The target is a bacterial BON domain-containing protein, or possibly one domain of it: MTSVYAPWLHQTVRLQVASGDLRVALRGTIVGETADAIRFRLEQNWDVDIFKNMILAIEEDDSSCVPA

The starting binder is an 82-residue miniprotein: GPPLSKDYIQLRADDGGTAIIFRLENGNFLYALFDKDGSIYYALADENGNEIAQFDDLDDLDFSKEEKARIKAAVEAVAAAQ

A model of the two together, with the target as the first chain:
């Protein structure tokens, strides 16, 4: 059982996800964790599983770069 | 071009949801989100993953013809596998 993701549970975060040379950024909420994956909520009713070995980074969702 | 394994990343959920993430020519990302009932939802995001827009129809997006064809092919393959 890993606890690396436990502090992030139910937090809105930004993930860096990789497959081969392709890297993508995802913003959403970590809503669950299994041995090999996290469940990531992209939208209110849109959960996906992301394998932990594809996750390069977890970052805080600090979206104040464009303040109103 | 360089030996890239894939043009997109595919993510799945245990309960039948699927997401495909494409890197676009302009550096933005396109997320194709498959609901459990087979409905498809598109979201456009900037290079940092910040959502720009949401769409129900891929044709509402300003992509090259080749990008649209690749995206549609991947979406159709994933939808058929659901």
């Amino acid at each position: 059982m890993t606890s690396v993701y436990a502090p992030w549970l139910h937090q809105t975060v930004r993930l860096q996800v990789a497959s081969g040379d392709l890297r993508v950024a995802l913003r959403g909420t970590i809503v669950g964790e299994t041995a090999d994956a996290i469940r990531f909520r992209l939208e209110q009713n849109w959960d996906v599983d992301i394998f932990k070995n594809m996750i390069l980074a977890i970052e805080e969702d600090d979206s104040s770069c464009v303040p109103a | 071009g360089p030996p890239l394994s894939k043009d997109y990343i595919q993510l799945r959920a245990d309960d039948g949801g699927t997401a495909i993430i494409f890197r676009l020519e302009n550096g933005n990302f396109l997320y194709a989100l498959f609901d459990k009932d087979g409905s498809i939802y598109y979201a456009l995001a900037d290079e940092n993953g910040n959502e720009i827009a949401q769409f129900d129809d891929l044709d509402d997006l300003d992509f090259s013809k080749e990008e649209k064809a690749r995206i549609k092919a991947a979406v159709e393959a994933v939808a058929a596998a659901q």

The site lies mostly on target β-strands. One stretch offers the nonpolar side chains of Val17, Leu22, Val24 and Leu26, which meet binder Ile9, Ile21, Phe29 and Tyr31. Another runs from Trp46 to Ile50, where target Asp49 pairs its backbone with that of Arg12 in the binder's first strand. All structures and binding effects described here come from computation, not experiment. Each design is built on, and compared with, the best so far, called the incumbent.

Here Tyr31Leu sharply lowers predicted binding. In the binder's third strand, Tyr31 hydrogen-bonds to the backbone of target Ala25 and rests against target Leu26. With leucine, the binder cannot be placed reliably. Leucine keeps the hydrophobic character but lacks the ring and hydroxyl, so the tyrosine's reach, shape or hydrogen bond probably matters.

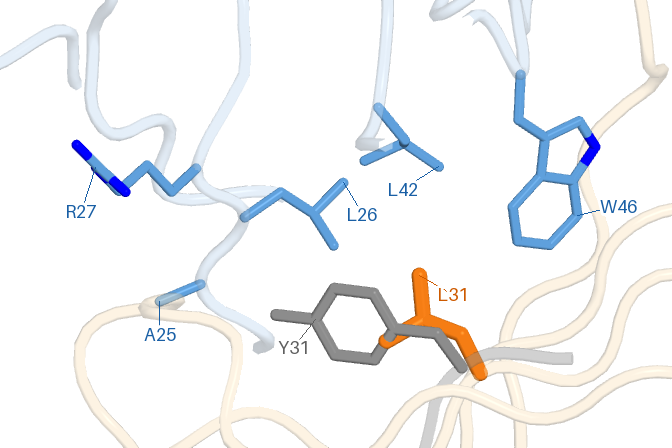
Tyr31Leu beside target Ala25, Leu26 and Arg27, with the old side chain gray, the new one orange and target residues blue. Each close-up shows one of several predicted models, with close polar atoms joined by dashes; the text counts only contacts that most of the models share.

In the Asn48Tyr mutant, computed binding is roughly preserved. The binder's loop asparagine only grazes target Arg14 and Ala25, whereas tyrosine lies against Arg14. Aromatic rings often pair well with arginine, but this contact brings no clear gain, and the mutation is not kept.

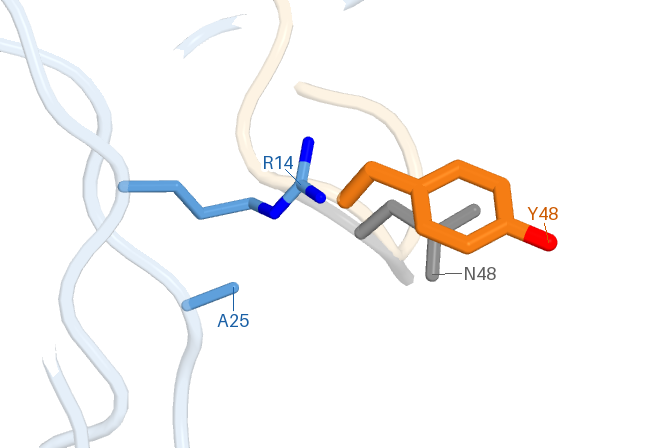
Asn48Tyr with target Arg14 and Ala25.

Together, Tyr31Phe, Leu33Phe and Ser39Met weaken predicted binding. No dependable complex emerges. Phenylalanine at 31 cannot hydrogen-bond to target Ala25, and at 33 it may crowd target Trp46, against which the leucine sits. Binder Ser39 has no lasting contact to lose. The missing hydroxyl is a plausible cause, though this design does not isolate it.

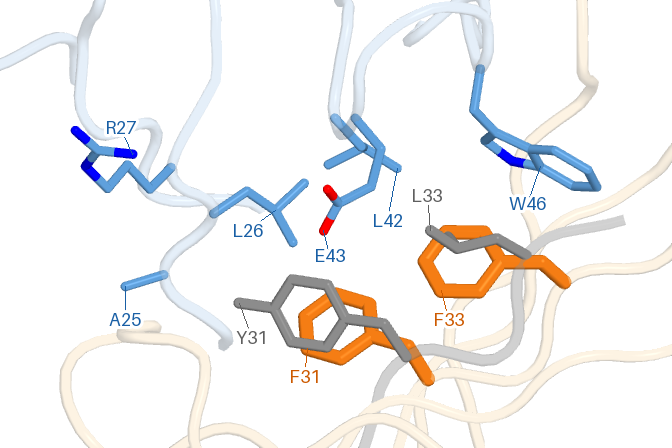
Tyr31Phe and Leu33Phe near target Ala25, Leu26, Leu42 and Trp46.

The variant with Ala19Pro and Gln54Asp appears, by computation, to have far lower affinity than the incumbent. Binder Ala19 only brushes target Leu42 and Val48, as binder Gln54 does target Glu43, yet the variant has no settled placement. Proline removes a backbone NH and may distort the binder's second strand, while aspartate may repel Glu43.

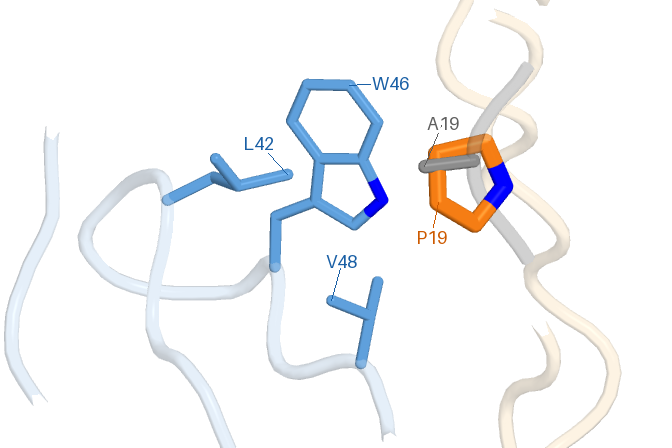
Ala19Pro with target Leu42, Trp46 and Val48.

Under Phe34Ala, the binder's modelled affinity hardly moves. Both the ring and the methyl group at this third-strand position make only glancing contact with target Trp46, so the side chain seems to contribute little to recognition. The starting binder remains the incumbent.

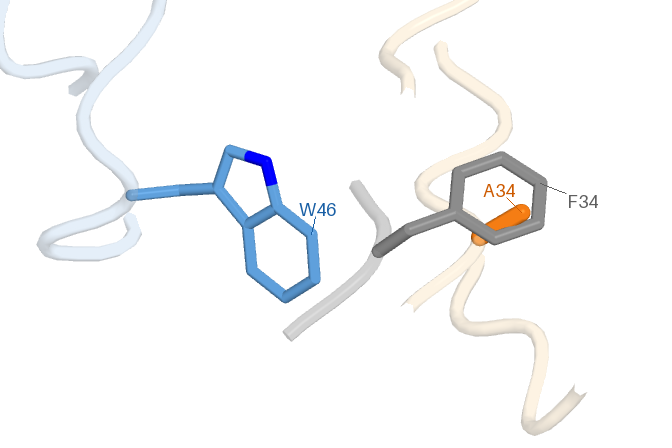
Phe34Ala with target Trp46.

Here Ala13Tyr and Arg23Lys greatly lower expected binding. Binder Ala13, in the first strand, sits against target Val48, and binder Arg23, in the second, leans on target Leu22. The variant's bound arrangement is uncertain. Tyrosine may be too large for the space alanine occupies, although the shorter reach of lysine could also contribute.

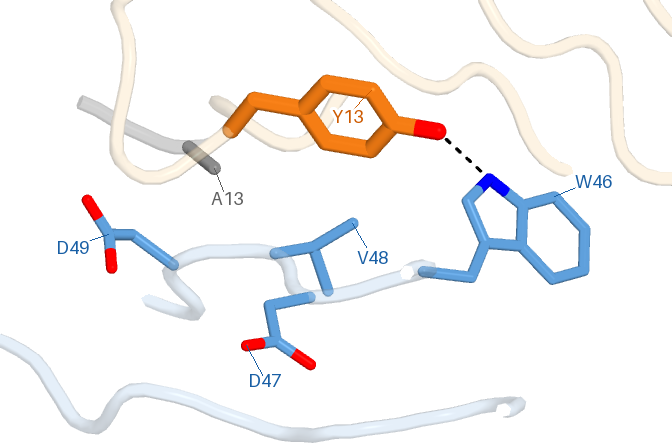
Ala13Tyr beside target Trp46, Asp47, Val48 and Asp49.

In the mutant carrying Tyr41Phe and Gly49Asp, predicted binding is much diminished. In the incumbent, fourth-strand Tyr41 contacts target Glu43, and loop residue Gly49 skims target Ala25 and Arg27. Aspartate might be expected to attract that arginine, but no convincing complex forms. A carboxylate may be costly to bury there, though its effect cannot be separated from the loss of the tyrosine hydroxyl.

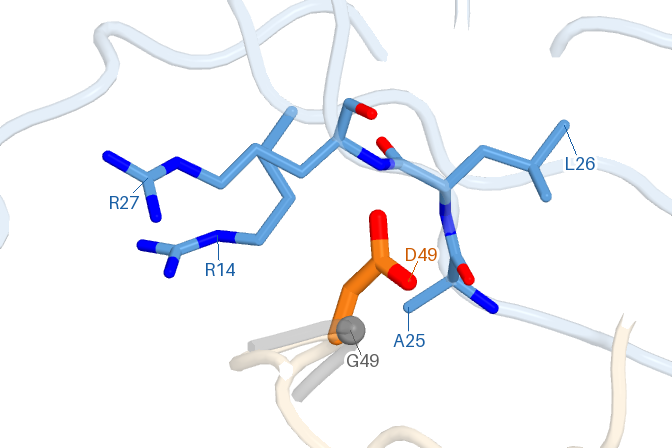
Gly49Asp, laid onto the earlier design's pose, near target Arg14, Ala25, Leu26 and Arg27.

The combination of Ile9Leu, Ala13Leu and Asn48Asp severely weakens computed binding. First-strand Ile9 nestles among target Val17, Ala18, Ser19, Leu22 and Val24, and leucine, branching differently, may fit less well. Binder position 13 again gains bulk beside target Val48, while peripheral position 48 gains a charge. With no reliable model of the complex, the cause stays open.

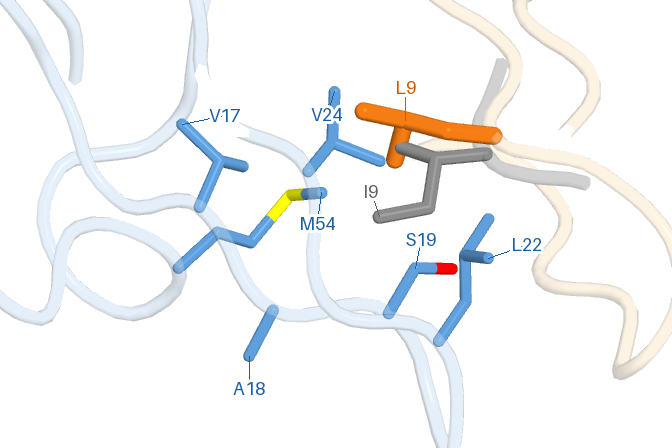
Ile9Leu among target Val17, Ala18, Ser19, Leu22, Val24 and Met54.

For the variant with Asp14Ser and Gly49Ala, predicted affinity is higher than the incumbent's. Binder Asp14, in a loop, holds its negative charge close to target Asp49. Serine removes that charge, lies against target Arg39 and Asp47, hydrogen-bonds to Arg39 and pairs its backbone with that of Asp47. In another loop, binder Ala49 settles against target Ala25, Leu26 and Arg27, and elsewhere binder Ala19 now meets target Trp46. Relief of repulsion and closer packing may both help. This design becomes the incumbent.

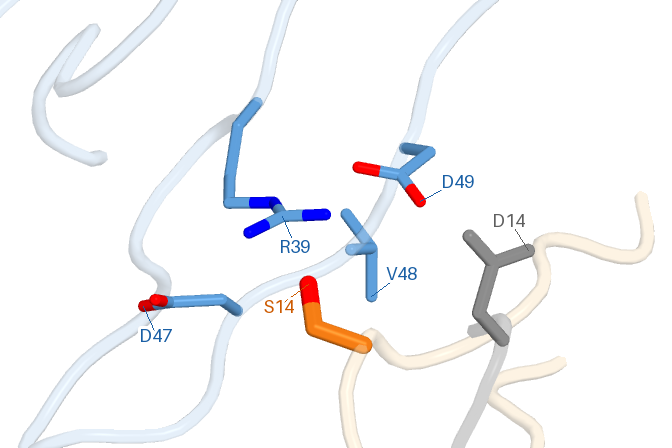
Asp14Ser, with the old binder laid onto the new pose, beside target Arg39, Asp47, Val48 and Asp49.

Under Phe29Trp, modelled affinity falls steeply. Phe29, in the binder's third strand, covers target Val24 and Ala25, and the tryptophan variant finds no well-defined position on the target. Both residues are aromatic, which suggests that the larger indole does not fit.

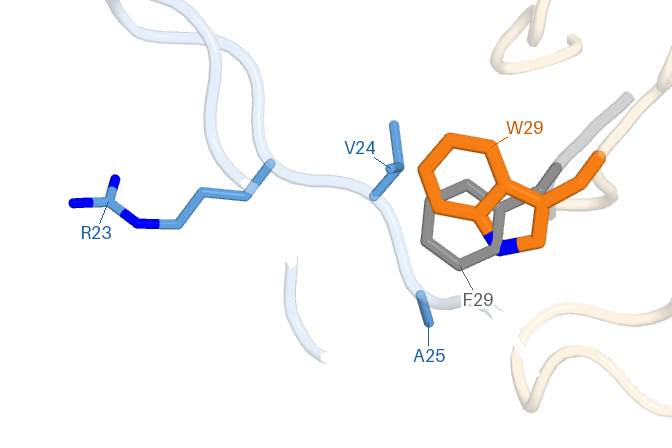
Phe29Trp with target Arg23, Val24 and Ala25.

Here Asp7Leu with Tyr31Leu lowers predicted binding by a wide margin. Binder Asp7, in a loop, scarcely reaches target Leu22, whereas Tyr31 still engages target Ala25 and Leu26. The complex again becomes ill defined. Since Tyr31Leu alone does similar harm to the starting binder, it is the likelier cause.

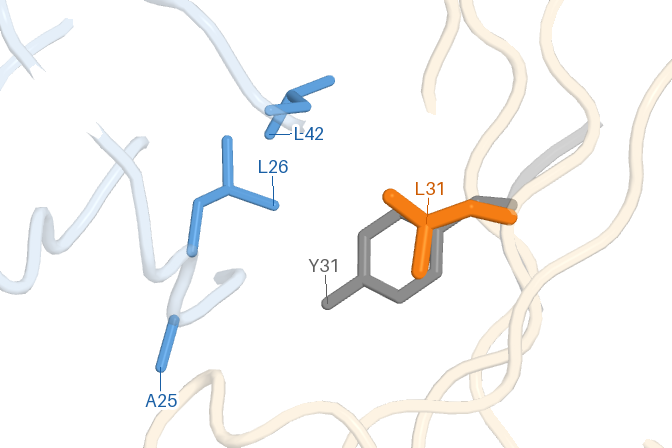
Tyr31Leu with target Ala25, Leu26 and Leu42.

In the Leu4Ser mutant, expected binding is essentially preserved. Leu4, in the binder's N-terminal loop, touches target Ser19, and serine makes no persistent contact. This peripheral interaction appears dispensable, and the incumbent stands.

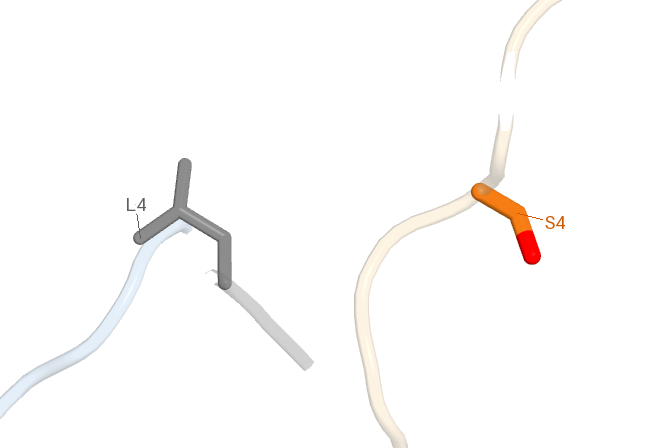
Leu4Ser, with the old binder laid onto the new pose and no target residue close enough to draw.

Jointly, Ala19Lys, Arg23Leu and Glu47Arg weaken modelled binding drastically. In the incumbent, Ala19 sits against target Trp46, while binder Arg23 only grazes target Leu22 and Arg23, and binder Glu47 grazes target Ala25. The variant cannot be positioned with confidence. A long, charged lysine in place of a packed methyl group is the most obvious strain, but the other mutations may share the blame.

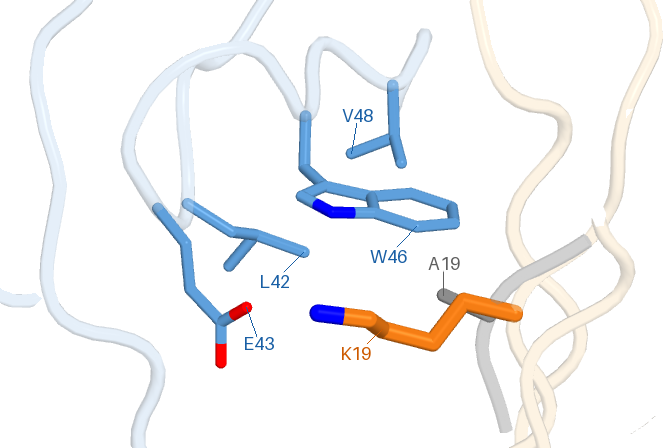
Ala19Lys near target Leu42, Glu43, Trp46 and Val48.

The variant combining Phe34Ile, Tyr41Phe and Asn50Arg has a higher computed affinity than the incumbent. Binder Tyr41 has no stable contact in the incumbent, but phenylalanine lies against target Trp46, a suitable partner for a nonpolar ring. Ile34 gives up a marginal contact with that tryptophan. Loop residue Arg50 trades the asparagine's hydrogen bond to target Arg27 for packing against it, despite their like charges. Elsewhere, binder Ser14 hydrogen-bonds to target Asp49, and binder Arg23 and Ala43 meet target Leu22 and Gln44, respectively. The added contacts may outweigh the repulsion, though no single mutation can be credited. All three pass into the new incumbent.

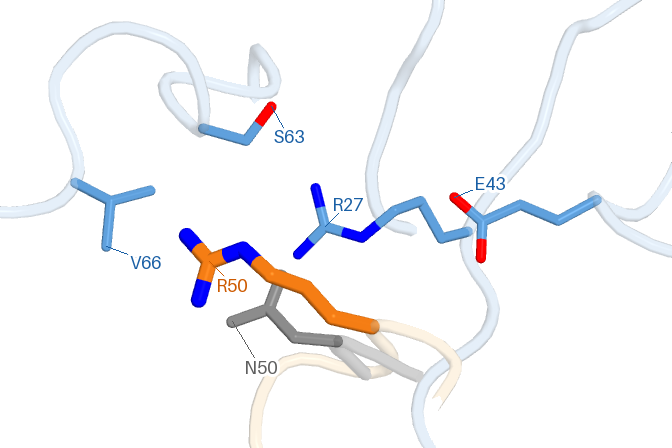
Asn50Arg with target Arg27, Glu43, Ser63 and Val66.

Under Asp15Asn, predicted affinity moves upward. The contacts do not explain why. This binder loop residue goes from no lasting contact to a faint one with target Trp46, while binder Ser14 loses its interactions with target Arg39 and a hydrogen bond to the backbone of target Asp47. Removing a negative charge may ease the loop's approach to the acidic target residues Asp47 and Asp49. The mutation is kept.

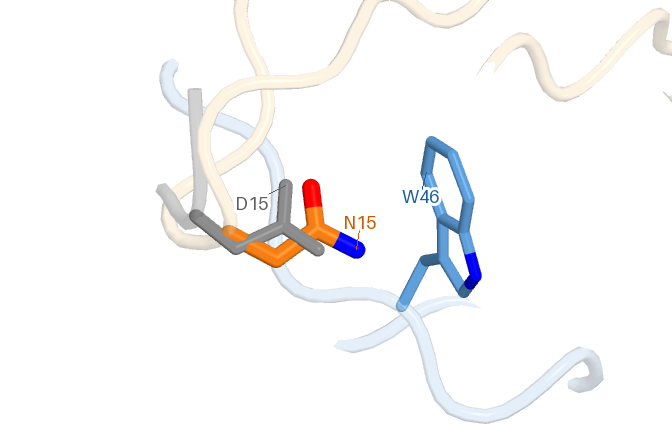
Asp15Asn with target Trp46.

Here Tyr8Ala, Arg12Asn and Ala77Glu keep computed binding about steady. Before and after, binder loop position 8 only brushes target Leu22, and helical position 77 has no regular partner on the target. Asn12 retains the arginine's hydrogen bond with target Asp49, presumably because a bond between backbones depends little on the side chain. The incumbent is unchanged.

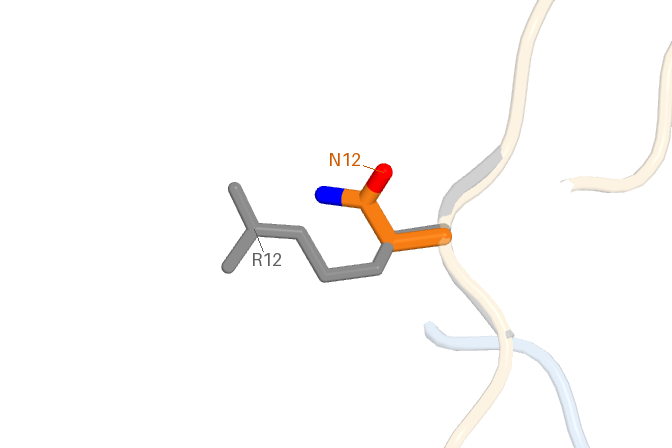
Arg12Asn, with no target residue close enough to draw.

In the Leu33Gln mutant, predicted binding is diminished. Third-strand Leu33 contacts both target Gln44 and Trp46, whereas glutamine keeps only Trp46. Binder Glu51 also loses its hydrogen bonds to target Glu43 and Gln44. The nonpolar leucine may help seat this target loop so that neighbouring polar contacts can form.

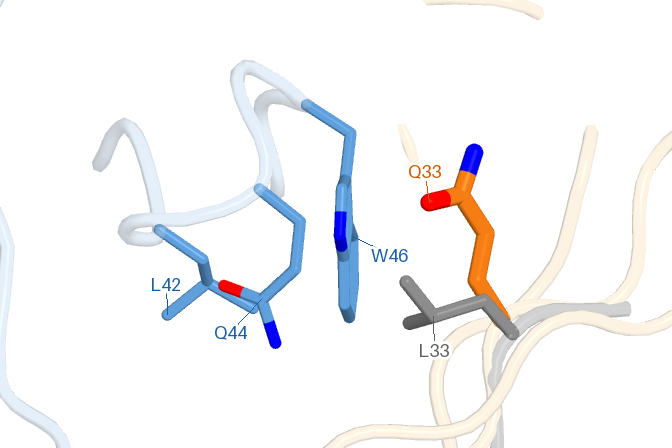
Leu33Gln with target Leu42, Gln44 and Trp46.

The best design carries Asp14Ser, Asp15Asn, Phe34Ile, Tyr41Phe, Gly49Ala and Asn50Arg. Its interface is modelled with confidence, and it is predicted to bind far better than the starting binder. Its sequence is: GPPLSKDYIQLRASNGGTAIIFRLENGNFLYALIDKDGSIFYALADENAREIAQFDDLDDLDFSKEEKARIKAAVEAVAAAQ

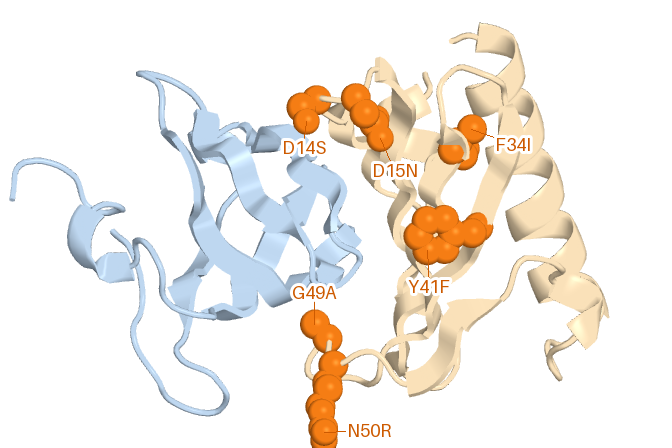
The final complex, with the target pale blue, the binder pale orange and the side chains that differ from the start as orange spheres.

The predictions favor a binder that covers the target's nonpolar strands with closely fitted side chains. Aliphatic Ile9, Leu11 and Ile21 cover target Val17, Leu22, Val24, Leu26, Val48 and Ile50. Single mutations give the clearest preferences: phenylalanine over tryptophan at binder position 29, tyrosine over leucine at 31, where the hydroxyl reaches the backbone of target Ala25, and leucine over glutamine at 33, beside target Gln44 and Trp46. Combined mutations suggest, less firmly, that alanine suits binder positions 13, 19 and 49, and that phenylalanine is acceptable at 41.

Among polar contacts, the models favor backbone pairing of binder positions 12 and 14 with target Asp49 and Asp47, neutral residues at 14 and 15 near this acidic strand, and hydrogen bonds from binder Glu51 to target Glu43 and Gln44. Binder positions 4, 8, 34 and 77 and the side chain at 12 appear tolerant. The changes to avoid are losing Tyr31, enlarging Phe29 and making position 33 polar, and probably also reshaping Ile9, adding bulk at 13, or placing proline or lysine at 19 or aspartate at 49.